# Reading a nanobody interface with a glutaredoxin-like protein

The starting design is a nanobody that sits against a helical face and neighbouring strand of a glutaredoxin-like protein from Saccharomycetaceae. All structures and binding outcomes here are computed predictions, not laboratory measurements.

Starting nanobody: EVQLLESGGGEVQPGGSLRLSCAASGFTVSSDLMSWYRQAPGKQREWVSVIFYDGKTRYAESVKGRFTISRDNAKNTLYLQMSSLRAEDTAVYYCAKRDYSGGRADTYWGQGTLVTVKP

Target: MIQRVFSRSIHYSRPAQNLNNVRLTLFSKANCGLCTKAKTVLSSVLEEDKYKDKVQLNLIDIDSPNNKEWWDKYCFDIPVLHIENNKSGEISKIFHKMTESEVKDGIHEME

A model of the two together, with the target as the first chain:
Amino acid sequence: MIQRVFSRSIHYSRPAQNLNNVRLTLFSKANCGLCTKAKTVLSSVLEEDKYKDKVQLNLIDIDSPNNKEWWDKYCFDIPVLHIENNKSGEISKIFHKMTESEVKDGIHEME
Amino acid sequence: EVQLLESGGGEVQPGGSLRLSCAASGFTVSSDLMSWYRQAPGKQREWVSVIFYDGKTRYAESVKGRFTISRDNAKNTLYLQMSSLRAEDTAVYYCAKRDYSGGRADTYWGQGTLVTVKP
């Protein structure tokens, strides 16, 4: 499931501008097949030369004792991806399944 | 403490084969992106191959069809099977762990193992 993102542009955004403003967070857990697929999709995108070392990715294990808040929020929904613009604080979310194309579109909408 | 220890390098004739190993400790090889890089004398370190969390693999174009990355989760070891070796494959080969848990990817490196393909 993809939630609506807020656009900052009157016109369509240019690809790959200001990737440093984009932060990804994946909420996941061990022994979760969809989570493994999501990690692969995300890292496959972020290891491409265009994105490599430009877009931040945090991996959050919701079963970790320090992450009870995230467990309470997302335990029935994992994996959950947050795509965040660091300047505006806008966040869009992708639940359960994601493709490289959806991830790339989300990154560019948030830059 | 994360440690990566490469082995299996040596001298080989053109067209020959070698298998590199990277023994990992302090983490589980299937929990992170595991990669091989190489650095030829006087050149910048370059990416060679990666194995993703689900076991999918990618290769640099220069090695595609000749090199195979794999891992053995029971031994916590990453491998690079190299075949049809060429002089341009001469380099120090590094095992690398790409860790996304800290926001930006951190790379942990082994000490490297030298592969020399005699002309």

Numbering runs sequentially along each chain, without an antibody scheme. Residues belong to the binder unless marked as the target's.

L33 of CDR1 and F52, Y53, D54 and R58 of CDR2 cover the helical face, from target K39 to E47. In CDR3, R98, Y100, G103 and R104 extend the interface across a loop to the strand, while framework Y37 hydrogen-bonds to target K52. Each round changes the parent, meaning the best design so far.

## The strand and the helix beside it

Problem 1: What does Y100V + G103H do in CDR3?

Solution: It is predicted to destabilize the complex greatly. Y100 lies against target L46, L57 and L59 and hydrogen-bonds to target E47, while G103 pairs backbones with target L57. The variant cannot be placed reliably. Valine lacks tyrosine's reach and hydroxyl, but either change could be responsible.

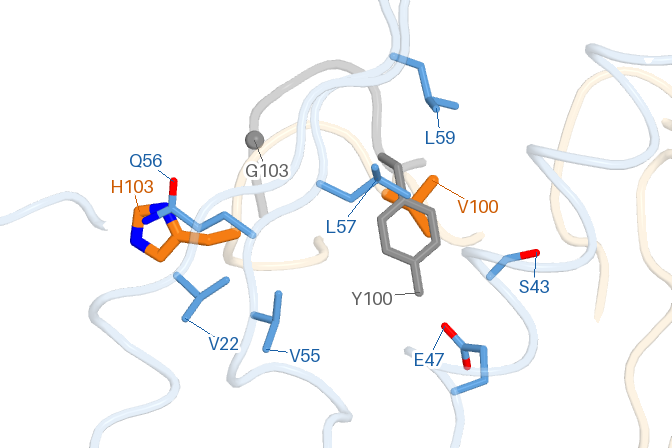
Y100V + G103H overlaid on the parent's pose near target E47, L57 and L59, with old side chains gray, new ones orange and target residues blue. Here and below, any dashes link polar atoms that lie close in one sampled model; some don't hold up in repeat predictions, and the text doesn't count them.

Problem 2: How does K56M + Y100W fare?

Solution: Strong destabilization is predicted. K56 only grazes target T40, whereas Y100 bridges helix and strand. Tryptophan may be too bulky there, though the paired changes and uncertain pose leave that open.

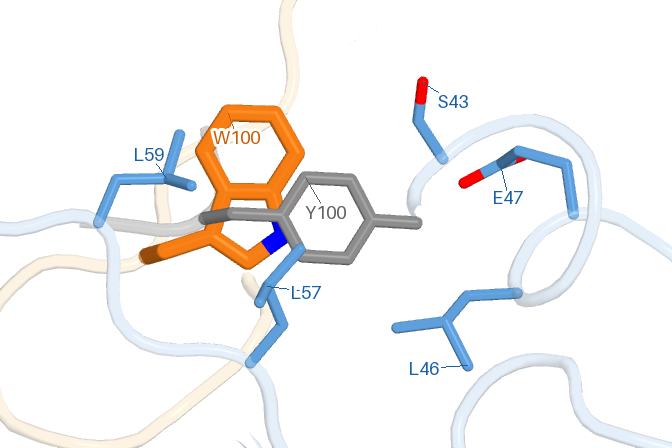
Y100W overlaid on the parent's pose beside target L46, E47 and L57.

Problem 3: What about G103L alone?

Solution: It is predicted to destabilize the complex. Glycine's backbone bonds to target L57, and with leucine no dependable pose emerges. A side chain may crowd the strand or restrict the loop shape needed for pairing.

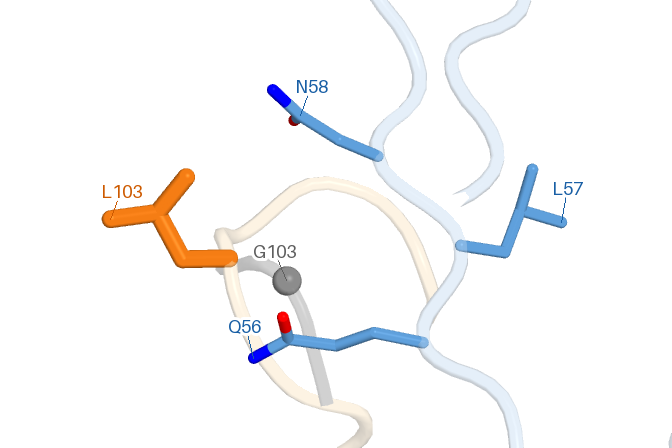
G103L beside target Q56, L57 and N58.

## The helical face and its surroundings

Problem 4: What follows from F52Y + K56R in CDR2?

Solution: The predicted complex is less stable, and its arrangement uncertain. F52 rests on target T40, S43 and S44, with K56 at the margin. An added hydroxyl might disturb that fit, but the arginine could also matter.

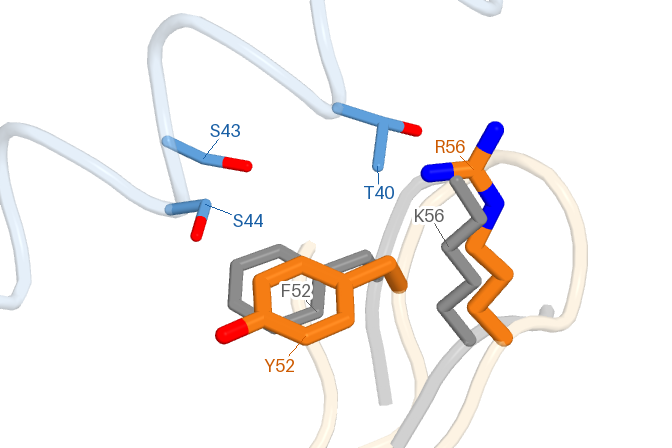
F52Y + K56R beside target T40, S43 and S44.

Problem 5: How does the complex respond to Y53N + R58T?

Solution: It is predicted to be heavily destabilized. Y53 leans on target K39, and R58 touches target S44 and bonds to its backbone. The shorter replacements probably cannot reach these partners, although their contacts are unresolved.

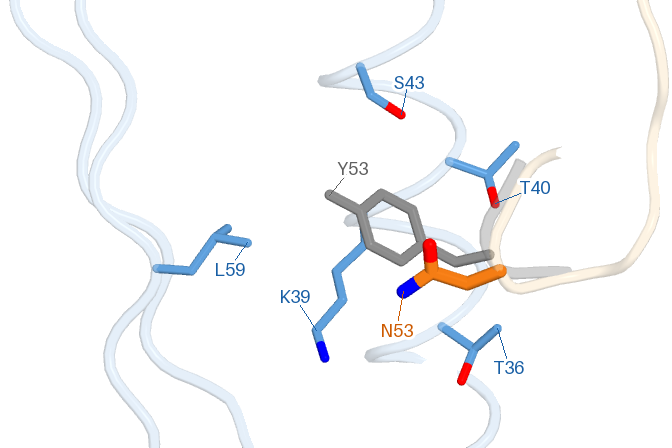
Y53N overlaid on the parent's pose near target K39, T40 and S43.

Problem 6: What is the effect of Y53H?

Solution: A large loss of stability is predicted, with no trustworthy pose. Histidine keeps an aromatic ring, but being smaller and more polar, it may cover the hydrocarbon stem of target K39 less well.

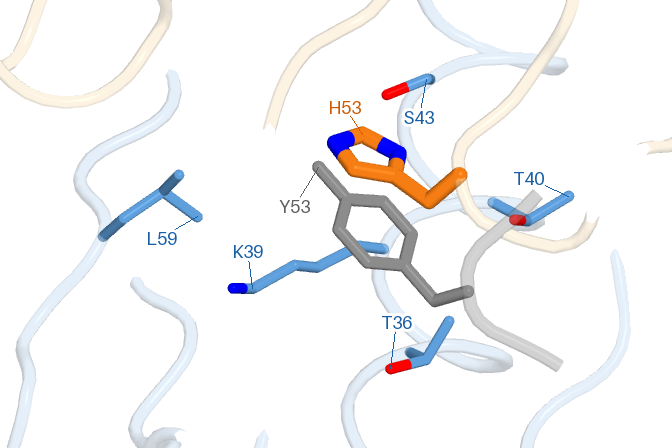
Y53H near target T36, K39 and T40.

Problem 7: What happens with D54R?

Solution: This is predicted to destabilize the complex severely. D54 nestles against target T40, hydrogen-bonding through both backbone and side chain. Arginine yields no clear pose, and a long, positive donor seems unlikely to replace a short acceptor near target K37.

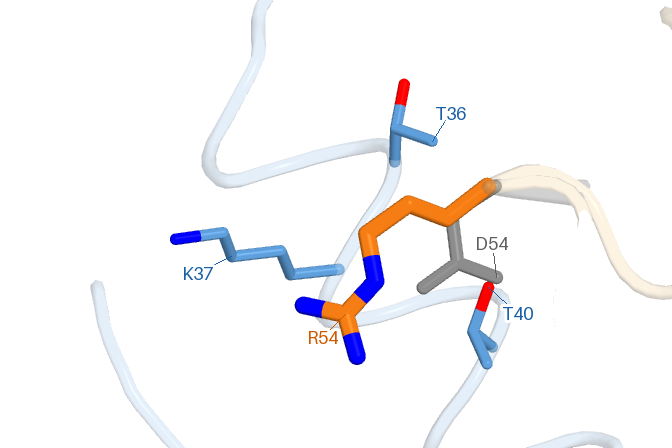
D54R overlaid on the parent's pose near target T36, K37 and T40.

Problem 8: Where does F52T + S101L lead?

Solution: Predicted stability falls sharply, and the placement becomes unreliable. Threonine probably covers less of target T40, S43 and S44 than phenylalanine does. Leucine also adds bulk where S101 skims target N58 and L59, so the cause is ambiguous.

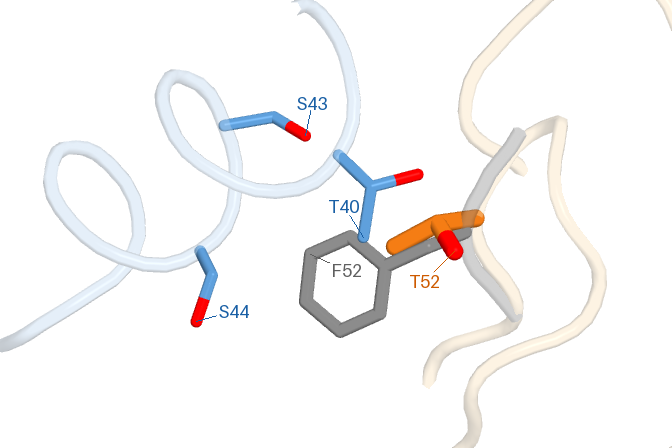
F52T overlaid on the parent's pose against target T40, S43 and S44.

Problem 9: And F52S + R98Q?

Solution: The pair is predicted to be strongly destabilizing. Serine removes the ring lying on the helix, and neutral glutamine cannot reproduce R98's salt bridges to target E47 and D53. Either loss might explain why no convincing pose remains.

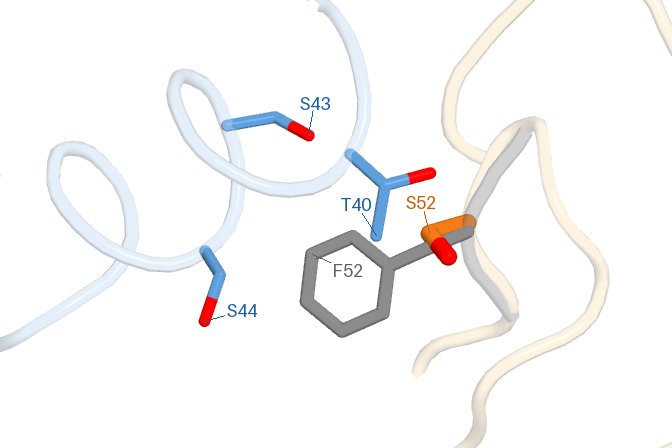
F52S overlaid on the parent's pose against target T40, S43 and S44.

Problem 10: What comes of Y53D + A105Y?

Solution: A much less stable complex is predicted, with unresolved contacts. Aspartate offers target K39 an opposite charge but removes the ring resting on it. Tyrosine may meanwhile crowd the spot where A105 brushes target D53.

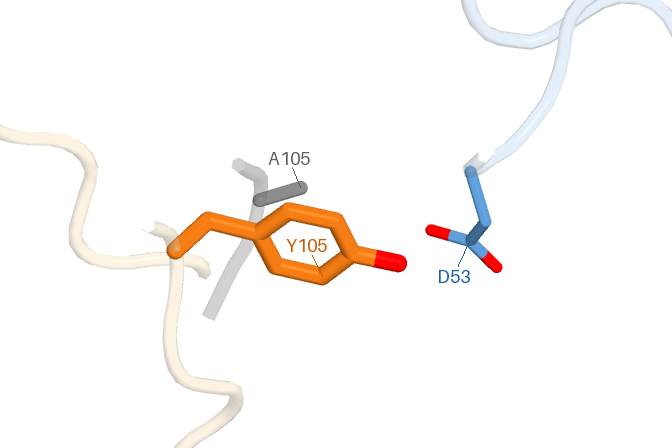
A105Y overlaid on the parent's pose beside target D53.

Problem 11: How does L33I + G102P compare with the parent?

Solution: It is predicted to destabilize the complex greatly. L33 sits against target S43 and E47, and G102 lightly meets target N58. Isoleucine branches closer to the backbone and proline constrains the loop, so either could account for the poorly defined pose.

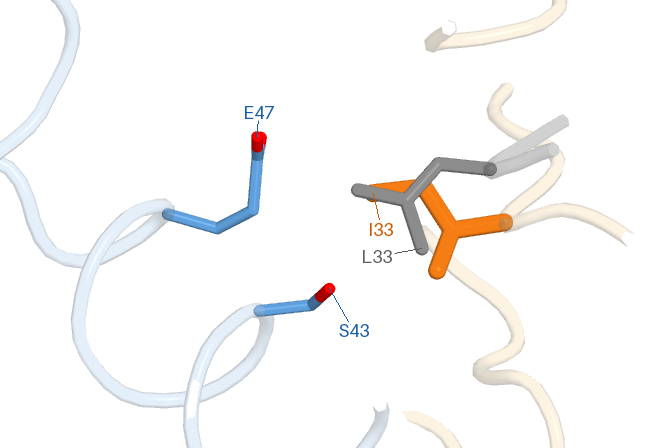
L33I beside target S43 and E47.

Problem 12: What does D54Y do?

Solution: Major destabilization is predicted, without a reliable pose. Neutral tyrosine fares much like positive arginine, suggesting that the trouble lies in added bulk or in losing aspartate's close bonding to target T40.

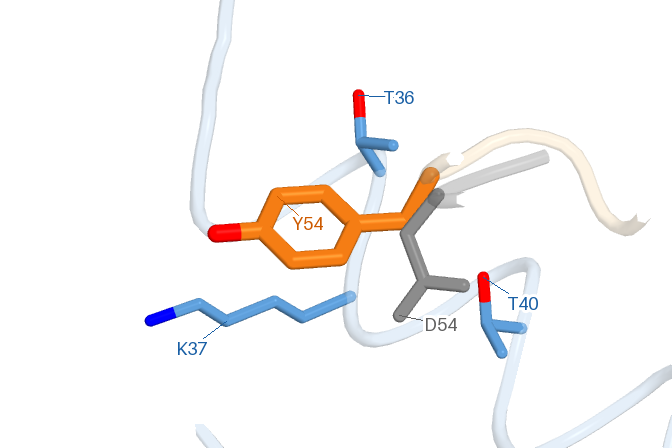
D54Y near target T36, K37 and T40.

## Across the loop, strand and helix

Problem 13: What happens with R104L?

Solution: It is predicted to stabilize the complex and becomes the parent. R104 hydrogen-bonds to the backbone of target D53, whereas leucine settles along target D53, K54, V55 and Q56. Even charged residues offer carbon surfaces, and this broader packing plausibly outweighs losing both that bond and R58's bond to the backbone of target S44.

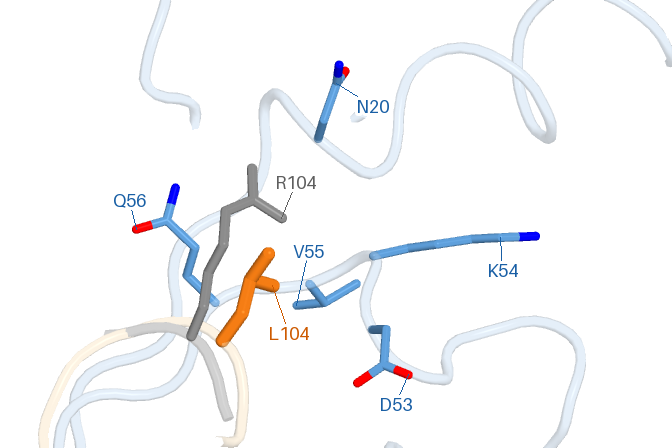
R104L beside target D53, K54, V55 and Q56.

Problem 14: How does Y53T + D54Y fare on this parent?

Solution: The complex is predicted to be far less stable. Y53 here contacts target K39 and S43, and D54 still grips target T40. The variant's placement is uncertain, as with D54Y alone, so threonine's share is unknown.

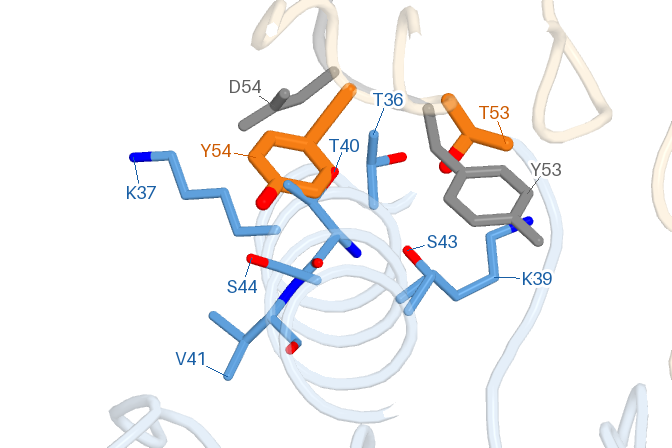
Y53T + D54Y overlaid on the parent's pose near target K39, T40 and S43.

Problem 15: What follows from G102E + D106R?

Solution: Stabilization is predicted, and both changes carry forward. Like the glycine, E102 only grazes target L57 and N58, and neither residue at 106 makes lasting contact. Elsewhere, Y100 gains packing against target S43, and S101 pairs backbones with target L59. CDR3 may be settling differently, though neither change can be credited alone.

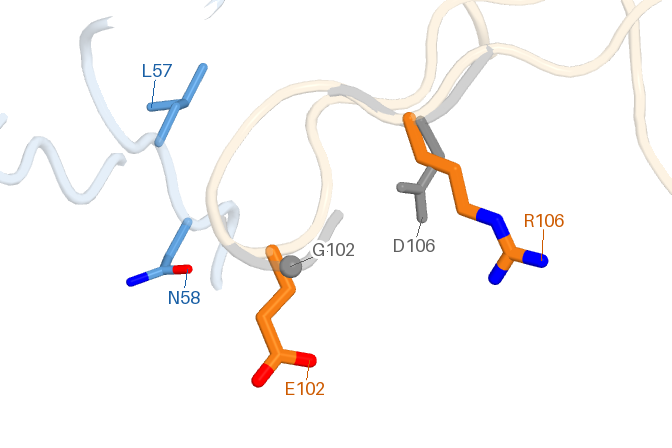
G102E + D106R with target L57 and N58.

Problem 16: What about E102R + L104Y?

Solution: Predicted stability is essentially unchanged, so the parent stays. R102 remains at the fringe of target L57 and N58, and tyrosine covers target D53 through Q56 as leucine does. Both positions seem tolerant, unless opposing effects cancel.

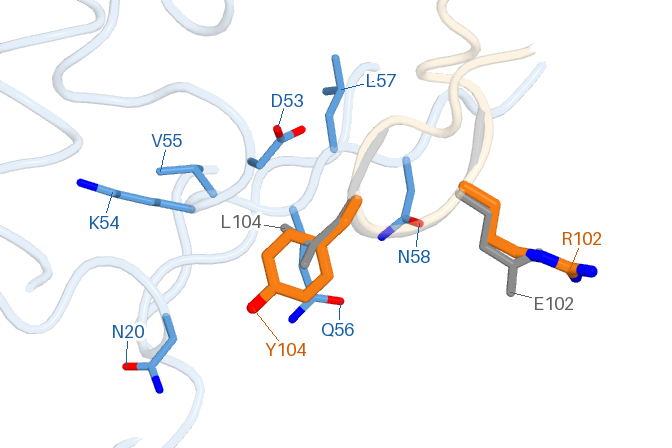
E102R + L104Y beside target D53 through N58.

Problem 17: What is the effect of V29I in CDR1?

Solution: It is predicted to leave stability about the same and is not kept. Neither side chain steadily touches the target, which probably explains why the extra carbon matters little.

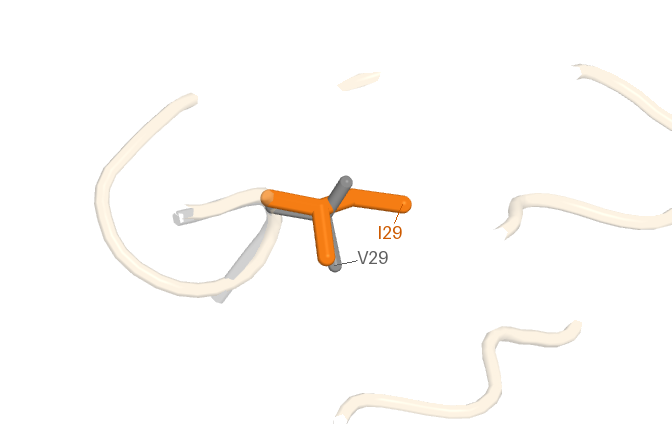
V29I, with no target residue near enough to draw.

Problem 18: Where does F52H + Y53D lead?

Solution: This round brings a steep drop in predicted stability and no credible pose. The parent's rings cover target K39, T40, S43 and S44. Smaller, more polar replacements probably surrender that packing and cost more to withdraw from water.

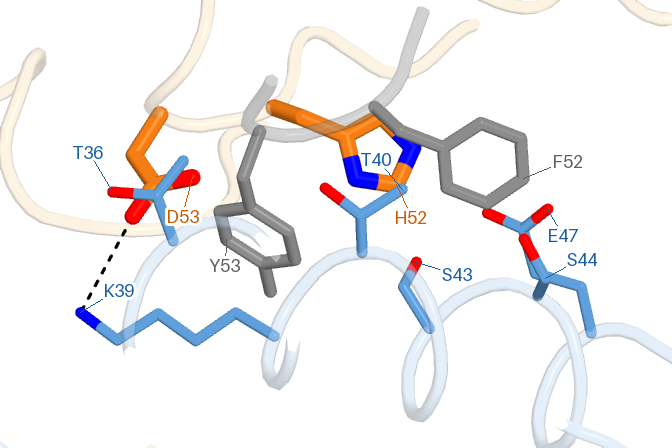
F52H + Y53D near target K39, T40, S43 and S44.

Problem 19: What comes of S31D + R58K?

Solution: The pair is predicted to stabilize the complex and is kept. Position 31 has no persistent target contact before or after. In this parent, R58 hydrogen-bonds to target S44 and forms a salt bridge with target E100, while lysine retains only the hydrogen bond. These contacts do not explain the gain.

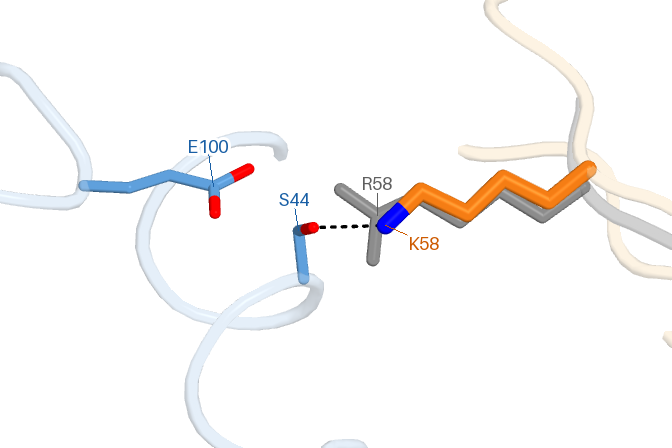
R58K with target S44 and E100.

## The whole interface

The best design carries S31D + R58K + G102E + R104L + D106R. It has a confidently modelled interface and is predicted to form a far more stable complex than the start.

Final nanobody: EVQLLESGGGEVQPGGSLRLSCAASGFTVSDDLMSWYRQAPGKQREWVSVIFYDGKTKYAESVKGRFTISRDNAKNTLYLQMSSLRAEDTAVYYCAKRDYSEGLARTYWGQGTLVTVKP

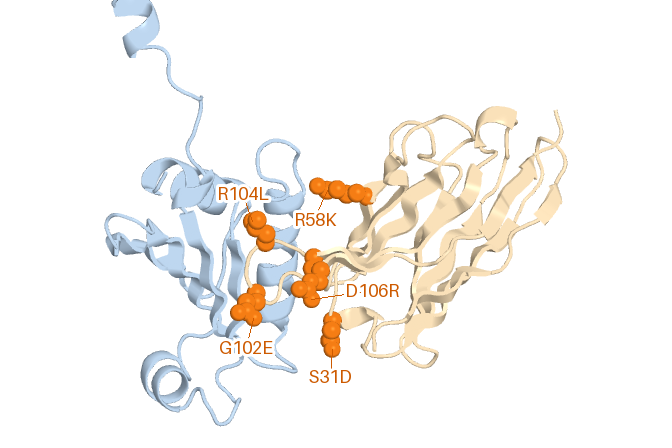
The final complex, with the target pale blue, the binder pale orange and side chains that differ from the start as orange spheres.

On the helical face, the predictions favor phenylalanine at 52 over target T40, S43 and S44, tyrosine at 53 against target K39, and a short aspartate at 54 bonding to target T40. L33 adds packing, and K58 bonds to target S44. In CDR3, they favor a positive R98 between target E47 and D53, despite nearby target K52, and Y100, with its ring against the target's leucines and its hydroxyl available to target E47. Of these preferences, only those at 53 and 54 rest on single changes.

Along the strand and loop, the predictions favor backbone pairing through S101 and G103, and a sizeable uncharged side chain at 104, leucine or perhaps tyrosine. They argue against shrinking the aromatic residues, enlarging 54 or putting bulk at 103. Variation appears best tolerated at the margins, with the helix contacts and strand pairing left intact.